The target is a glutaredoxin domain-containing protein from Streptomyces. The starting antibody Fv sits against two of its helices and the loops that follow them. Every effect reported here is computed from a predicted structure; neither structures nor outcomes are measured.

Target sequence: MPAPVRPDPAKVQMYWRPGCPYCAMLRRQLRRTGLSYEPVDIWKDQSGAAYVRSVNNGNETVPTVAVAGHPLTNPSARQVLEAVQRHAPHLLPETAPADAARRWRPRWPWRRTR

Starting antibody: VH: QVQLQESGPGLVKPSETLSLTCTVSGGSISIDDYIWGWIRQPPGKGLEWIGSILGIGFALYNPSLKSRVTISVDTSKNQFSLKMNSMTAADTAVYYCARSLSEEDEETGRRRFYGLAYWGQGTLVTVSS VL: QSALTQPPSVSGAPGQRVAISCTGSSANIGAGYSVHWYQQLPRTAPKLLIYGNSKRPSGVPDRFSGSQSGTSASLVITGLQPEDEADYFCQSRDGSIAGWVFGTGTKVTVL

In silico complex, binder last:
Amino acid sequence: MPAPVRPDPAKVQMYWRPGCPYCAMLRRQLRRTGLSYEPVDIWKDQSGAAYVRSVNNGNETVPTVAVAGHPLTNPSARQVLEAVQRHAPHLLPETAPADAARRWRPRWPWRRTR
Amino acid sequence: QVQLQESGPGLVKPSETLSLTCTVSGGSISIDDYIWGWIRQPPGKGLEWIGSILGIGFALYNPSLKSRVTISVDTSKNQFSLKMNSMTAADTAVYYCARSLSEEDEETGRRRFYGLAYWGQGTLVTVSS
Amino acid sequence: QSALTQPPSVSGAPGQRVAISCTGSSANIGAGYSVHWYQQLPRTAPKLLIYGNSKRPSGVPDRFSGSQSGTSASLVITGLQPEDEADYFCQSRDGSIAGWVFGTGTKVTVL
């Protein structure tokens, strides 16, 4: 079994799966705040799934958000921003350079719809 | 068009708590994605950011003030508020509420926030015994 | 103290060009955060004049222009008019405080 991936201390990473309604709700709310994050599909990334299990008592509970390596299980958008303020305040939407956020294009299915 | 109006007392005694409210009309704090801010200006001096808040209730504060400042949103009244504890004469200023510009990034759909496009008229708060 | 430095005052005759500097640091303008400019007429609220370094909101005359380079920004007023007599403030974000910072302010006097 692959070892859990260590979340990138320079990023916000959202662990999700296809068909997760709480993941879709959180994604929508985070877009409204302007926060940039890297999505990790745990059905395609076994090390990502292992990380989620390691912080959720063996359960693959999603959404799970790692804010500069600090895990949040099923957070609200407000809770994510509060964690960003505590652990990685340079990633707050008001402070991030415009071009940096565009390098991490989401790979959600809805981005490929017509 | 969006309009912002500050309301609250013009006179506050030293050590007491200032409570100001900004009433928003022509737009919605809960629906519209903007940053809502409090800024103050002592007479004859520059602008100082006090703090800001998103419609979801996430607030940021000027570190020099954060120990005594609270900003909150009341979406049912379409208002956001400022409370500042332990007022002193140095806190005498015109207090403004304001709203950012924002736009949607066409590729990502994320909000981006810019400068403060809409301001209230300001309210003078004097701290005096 | 998180402030952007501006000259306290500048002056010019009608029709002249004036420039207002806004000097920041690697924590704000030098980190790539946009600069915004506000005009404040006497006893009025500030008005957004320039945003995103160089963009003008609708209704702002094109004689106002903004630019940014390195850790500094500049507001230029060409064709100076009596109604331009006001205080001008720059503003940016600052990564060290995770918040907003304003410039110290510049009074423009029209002679």

Numbering is sequential along each chain. Each design is compared with the baseline, the best design so far.

## Heavy-chain E106I

Heavy-chain E106, in CDR-H3, has no steady target contact. Does the E106I variant hold the target more tightly? Seemingly not; its predicted grip stays similar. The pose shifts, but isoleucine finds no lasting partner either, and heavy-chain R112 ends up near the similarly charged target R103. The baseline stands.

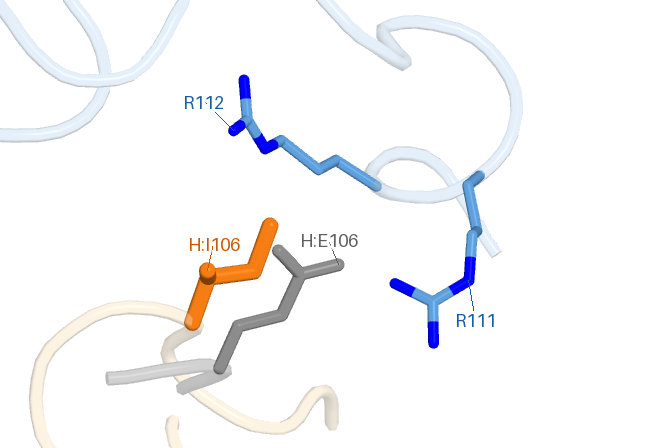
Heavy-chain E106I near target R111 and R112, with the old binder overlaid on the new pose; close-ups show the old side chain gray, the new one orange and target residues blue. Only one of the repeated predictions is pictured each time, with dashes for its possible hydrogen bonds; the text goes by what most predictions agree on, which may be fewer bonds.

## Heavy-chain G109Y

Heavy-chain G109, in CDR-H3, only grazes target R31. What is the binding outcome of G109Y? No meaningful shift is predicted. Tyrosine rests against R31 while heavy-chain R110 loses that contact, perhaps an even trade. New heavy-chain contacts with target E94 bring no net benefit, and glycine stays.

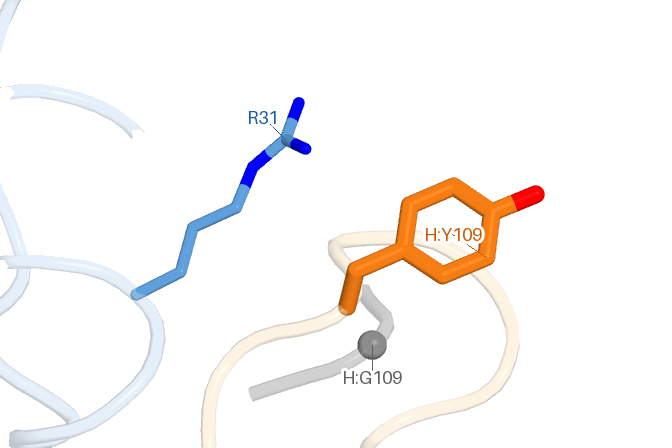
Heavy-chain G109Y beside target R31.

## Heavy-chain I31Q

Heavy-chain I31, in CDR-H1, hydrogen-bonds to target R32 through its backbone. Is I31Q positive, negative or null for predicted affinity? Null, most likely. Glutamine makes the same bond, which needs no particular side chain. The mutation is not kept.

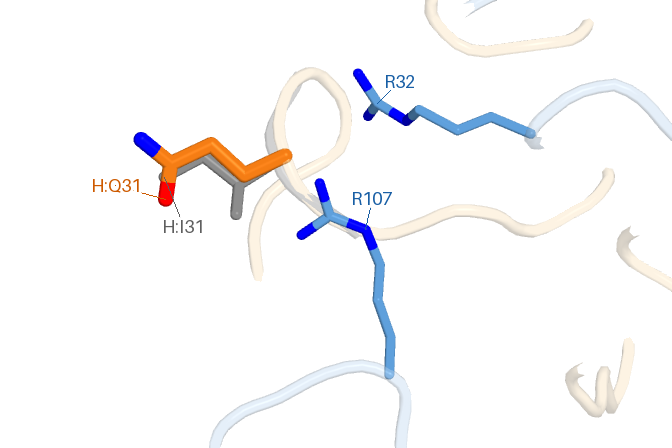
Heavy-chain I31Q with target R32 and R107, the old binder overlaid on the new pose.

## Heavy-chain Y34E + E106I

Neither heavy-chain Y34, in CDR-H1, nor E106 touches the target steadily. Does the Y34E + E106I variant hold on more tightly? Seemingly yes, in the prediction, and it becomes the baseline.

The pose shifts to engage the target's arginine-rich tail. E34 forms a salt bridge with target R107, which also gains hydrogen bonds from heavy-chain D32 and S102. I106 pairs backbone to backbone with target R103 and lies along R103, W104 and R105. Heavy-chain I31 gives up its bond to target R32.

An acidic group plausibly anchors the basic tail while isoleucine covers its nonpolar parts. E106I alone changed little, so the gain appears to need Y34E, which is never tested separately.

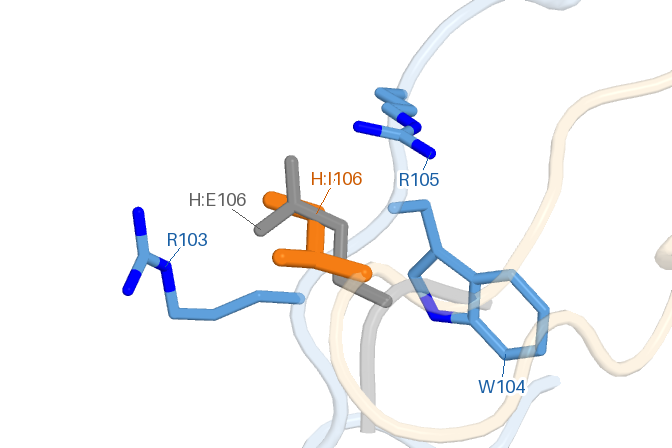
Heavy-chain E106I with target R103, W104 and R105, the old binder overlaid on the new pose.

## Heavy-chain I31S

Heavy-chain I31 now just brushes target R32 and R107. What does I31S do to binding? No meaningful shift is expected. Serine is equally peripheral, and although heavy-chain L101 reaches target W108, the baseline is unchanged. Together with I31Q, this suggests a tolerant position.

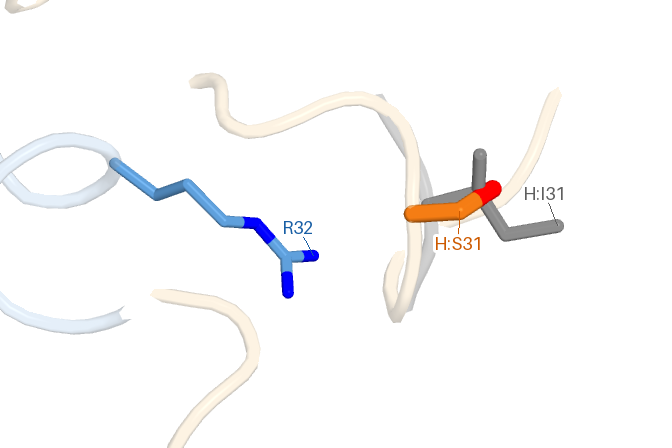
Heavy-chain I31S near target R32.

## Heavy-chain I35L

Heavy-chain I35, in CDR-H1, leans against target E94. Would I35L rate as positive, negative or null for predicted affinity? Null, most likely. Leucine loses the contact, and heavy-chain L60 leaves target Q85, so these contacts probably contribute little. Isoleucine remains.

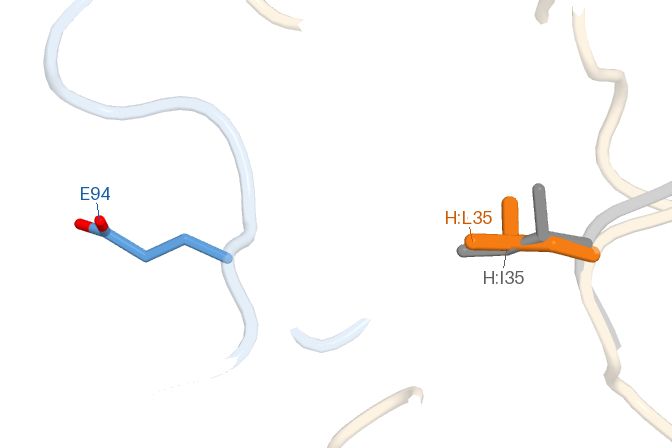
Heavy-chain I35L near target E94.

## Light-chain P57V

Light-chain P57, in CDR-L2, has no stable partner on the target. Does P57V tighten the hold? Seemingly not; the modelled grip is much the same. Valine also makes no lasting contact, which likely explains the indifference. Proline stays.

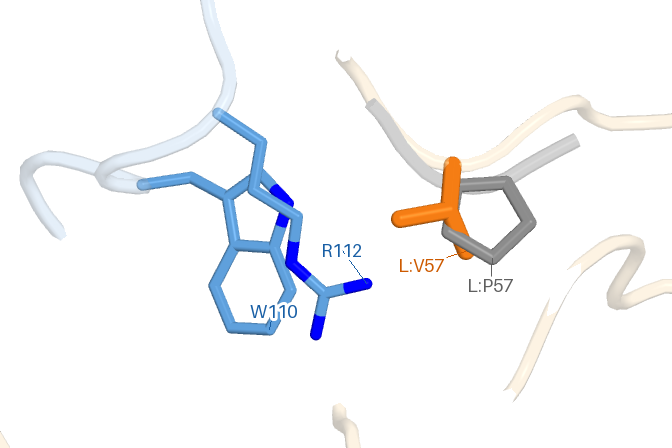
Light-chain P57V with target W110 and R112.

## Heavy-chain F113T

Heavy-chain F113, in CDR-H3, sits against target T33. What is the binding outcome of F113T? A large predicted reduction. Threonine makes no steady contact. Heavy-chain D32, E34 and S102 all lose their bonds to target R107, and a new salt bridge to it from heavy-chain E104 does not compensate. The ring may both cover T33 and brace the loops that hold the tail. F113 is retained.

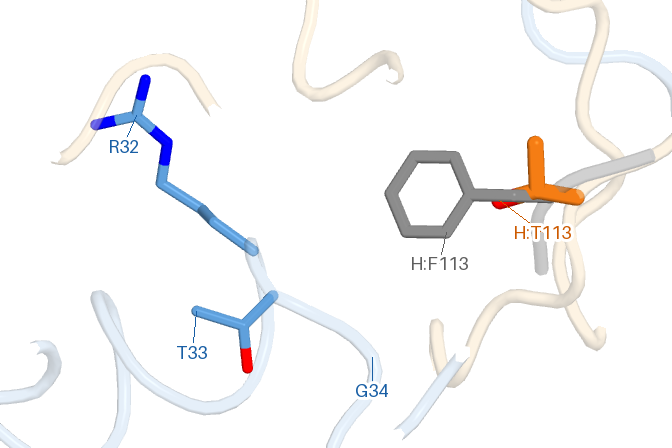
Heavy-chain F113T with target R32, T33 and G34.

## Heavy-chain S102T

Heavy-chain S102, in CDR-H3, hydrogen-bonds to target R107. Is S102T positive, negative or null for predicted affinity? Strongly negative, most likely. Threonine lies against R107 and bonds to it backbone to backbone, in place of serine's original bond. Other contacts appear at target T95 and P109, while heavy-chain R110 leaves target S36. These changes do not readily explain so large a drop, though the extra methyl group may disturb a closely fitted site. Serine stays.

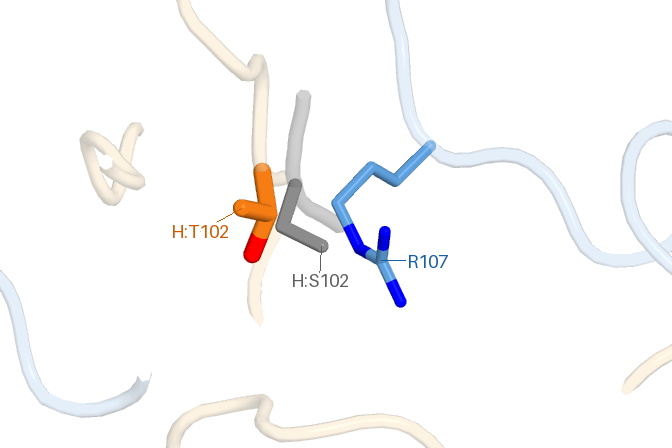
Heavy-chain S102T beside target R107.

## Heavy-chain L54Q + E107V

Heavy-chain L54, in CDR-H2, touches target T33, and heavy-chain E107, in CDR-H3, forms a salt bridge with target R102. Does L54Q + E107V grip more firmly? Seemingly not; its predicted grip loosens. Q54 trades nonpolar contact for a hydrogen bond to the T33 backbone, V107 loses the salt bridge, and heavy-chain I106 comes away from target W104. Either mutation could be responsible, and neither is kept.

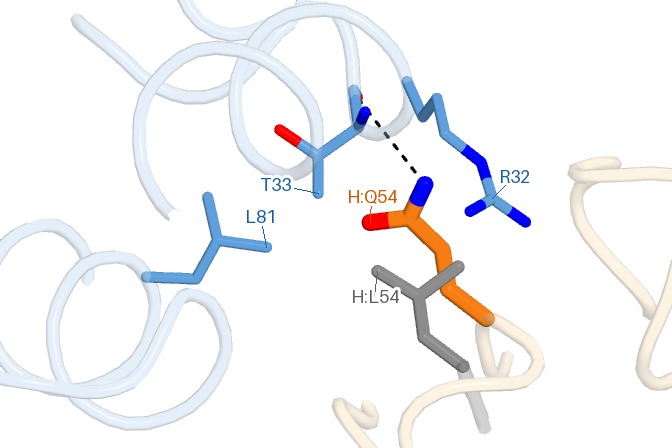
Heavy-chain L54Q with target R32, T33 and L81.

## Light-chain Y33L

Light-chain Y33, in CDR-L1, hydrogen-bonds to the backbone of target T95 and lies across T95, A96 and P97. How does binding respond to Y33L? With a predicted improvement, making this the new baseline. Leucine keeps only the T95 contact, and heavy-chain L60 leaves target L92. The contacts do not explain the gain; perhaps a smaller side chain lets this target loop settle more easily.

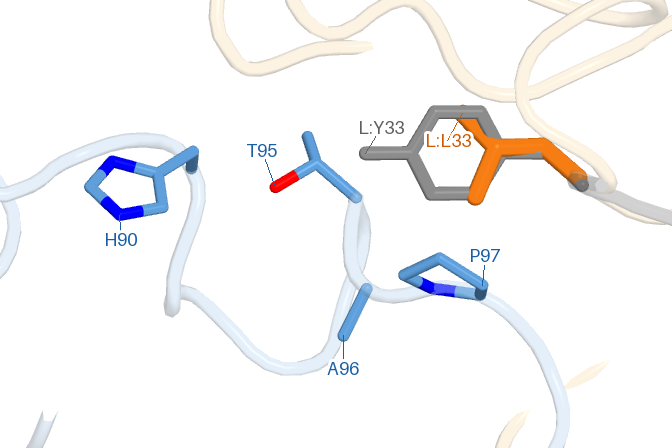
Light-chain Y33L with target H90, T95, A96 and P97.

## Heavy-chain E103Y

Heavy-chain E103, in CDR-H3, rests on target W104 and R105. Does E103Y count as positive, negative or null for predicted affinity? Negative, most likely. Tyrosine touches W104 and P106, but the bonds from heavy-chain D32, E34 and S102 to target R107 disappear. Replacing an acid with a bulky ring may unsettle the basic tail. The baseline holds.

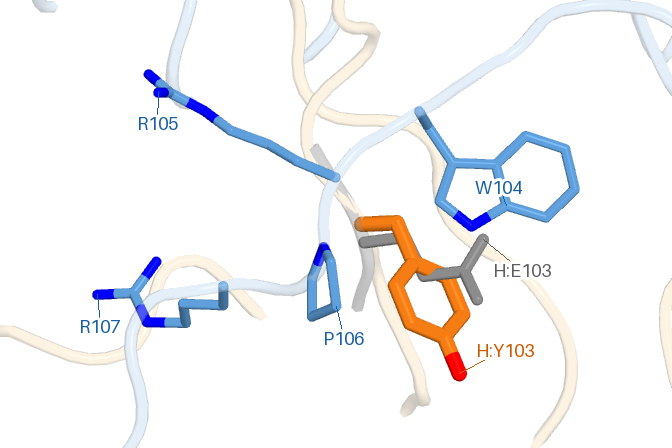
Heavy-chain E103Y with target W104, R105, P106 and R107.

## Heavy-chain E103W

The same glutamate, against target W104 and R105, now becomes tryptophan. Does E103W hold on more tightly? Seemingly not; the computed grip weakens. Tryptophan covers W104, R105 and P106, yet heavy-chain E104 loses contact with target R105, and heavy-chain E107 loses its bridge to target R102. Both aromatics disrupt neighboring contacts, suggesting that glutamate's charge or slimmer shape suits this spot. E103 stays.

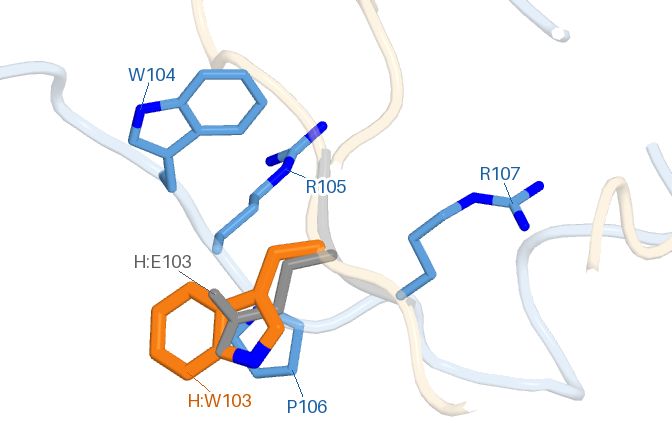
Heavy-chain E103W with target W104, R105, P106 and R107.

## Heavy-chain S100T

Heavy-chain S100, in CDR-H3, makes no steady target contact. What is the binding outcome of S100T? An improvement is predicted, and the mutation is kept. Threonine does not engage the target either, but heavy-chain E104 gains a salt bridge with target R107. The effect is probably indirect, with the branched side chain steadying the loop.

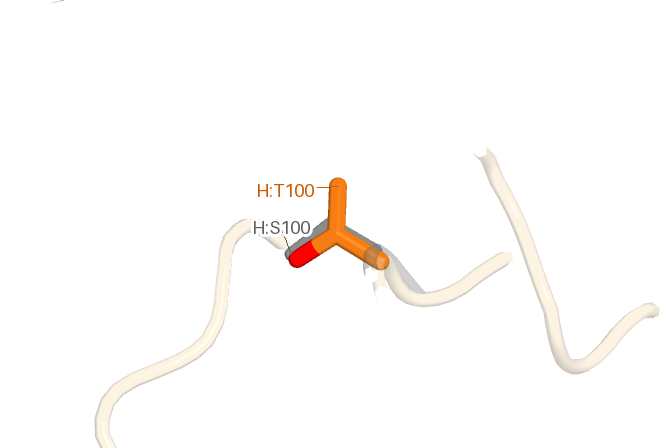
Heavy-chain S100T, with no target residue close enough to be drawn.

## What the predictions favor

The best design combines heavy-chain Y34E + S100T + E106I with light-chain Y33L. It is predicted to bind far better than the start, with a confidently modelled interface.

Final antibody: VH: QVQLQESGPGLVKPSETLSLTCTVSGGSISIDDEIWGWIRQPPGKGLEWIGSILGIGFALYNPSLKSRVTISVDTSKNQFSLKMNSMTAADTAVYYCARTLSEEDIETGRRRFYGLAYWGQGTLVTVSS VL: QSALTQPPSVSGAPGQRVAISCTGSSANIGAGLSVHWYQQLPRTAPKLLIYGNSKRPSGVPDRFSGSQSGTSASLVITGLQPEDEADYFCQSRDGSIAGWVFGTGTKVTVL

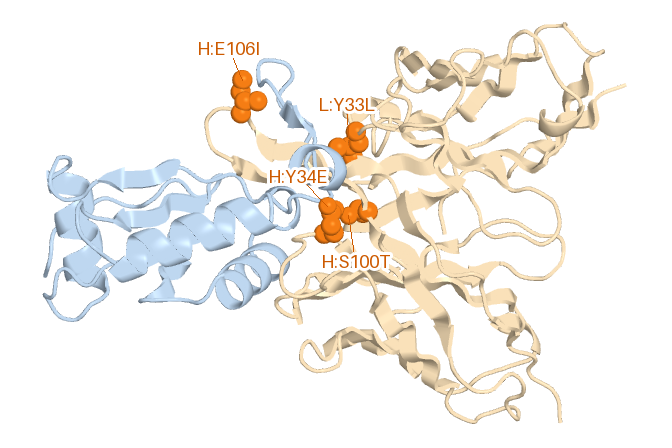
The whole final complex, with the target pale blue, the binder pale orange and side chains that differ from the start as orange spheres.

The predictions favor acidic side chains facing the target's basic tail. Heavy-chain D33, E34 and E104 pair with target R107, and heavy-chain D105 and E107 with target R102. Heavy-chain S102 adds hydrogen bonds to R107, while the nonpolar I106 runs along target R103 to R105.

On the helices, large hydrophobic side chains carry the interface: heavy-chain F113 and L54 at target T33, and heavy-chain I56 and F58, never varied here, along the helix from target A77 to Q85. Leucine is preferred to tyrosine at light-chain 33, and threonine to serine at heavy-chain 100.

The predictions disfavor threonine at heavy-chain 102 or 113, large aromatics at heavy-chain 103, and the heavy-chain L54Q + E107V pair. Extra local contact is no guarantee of a gain, especially when it disturbs the bonds holding the tail.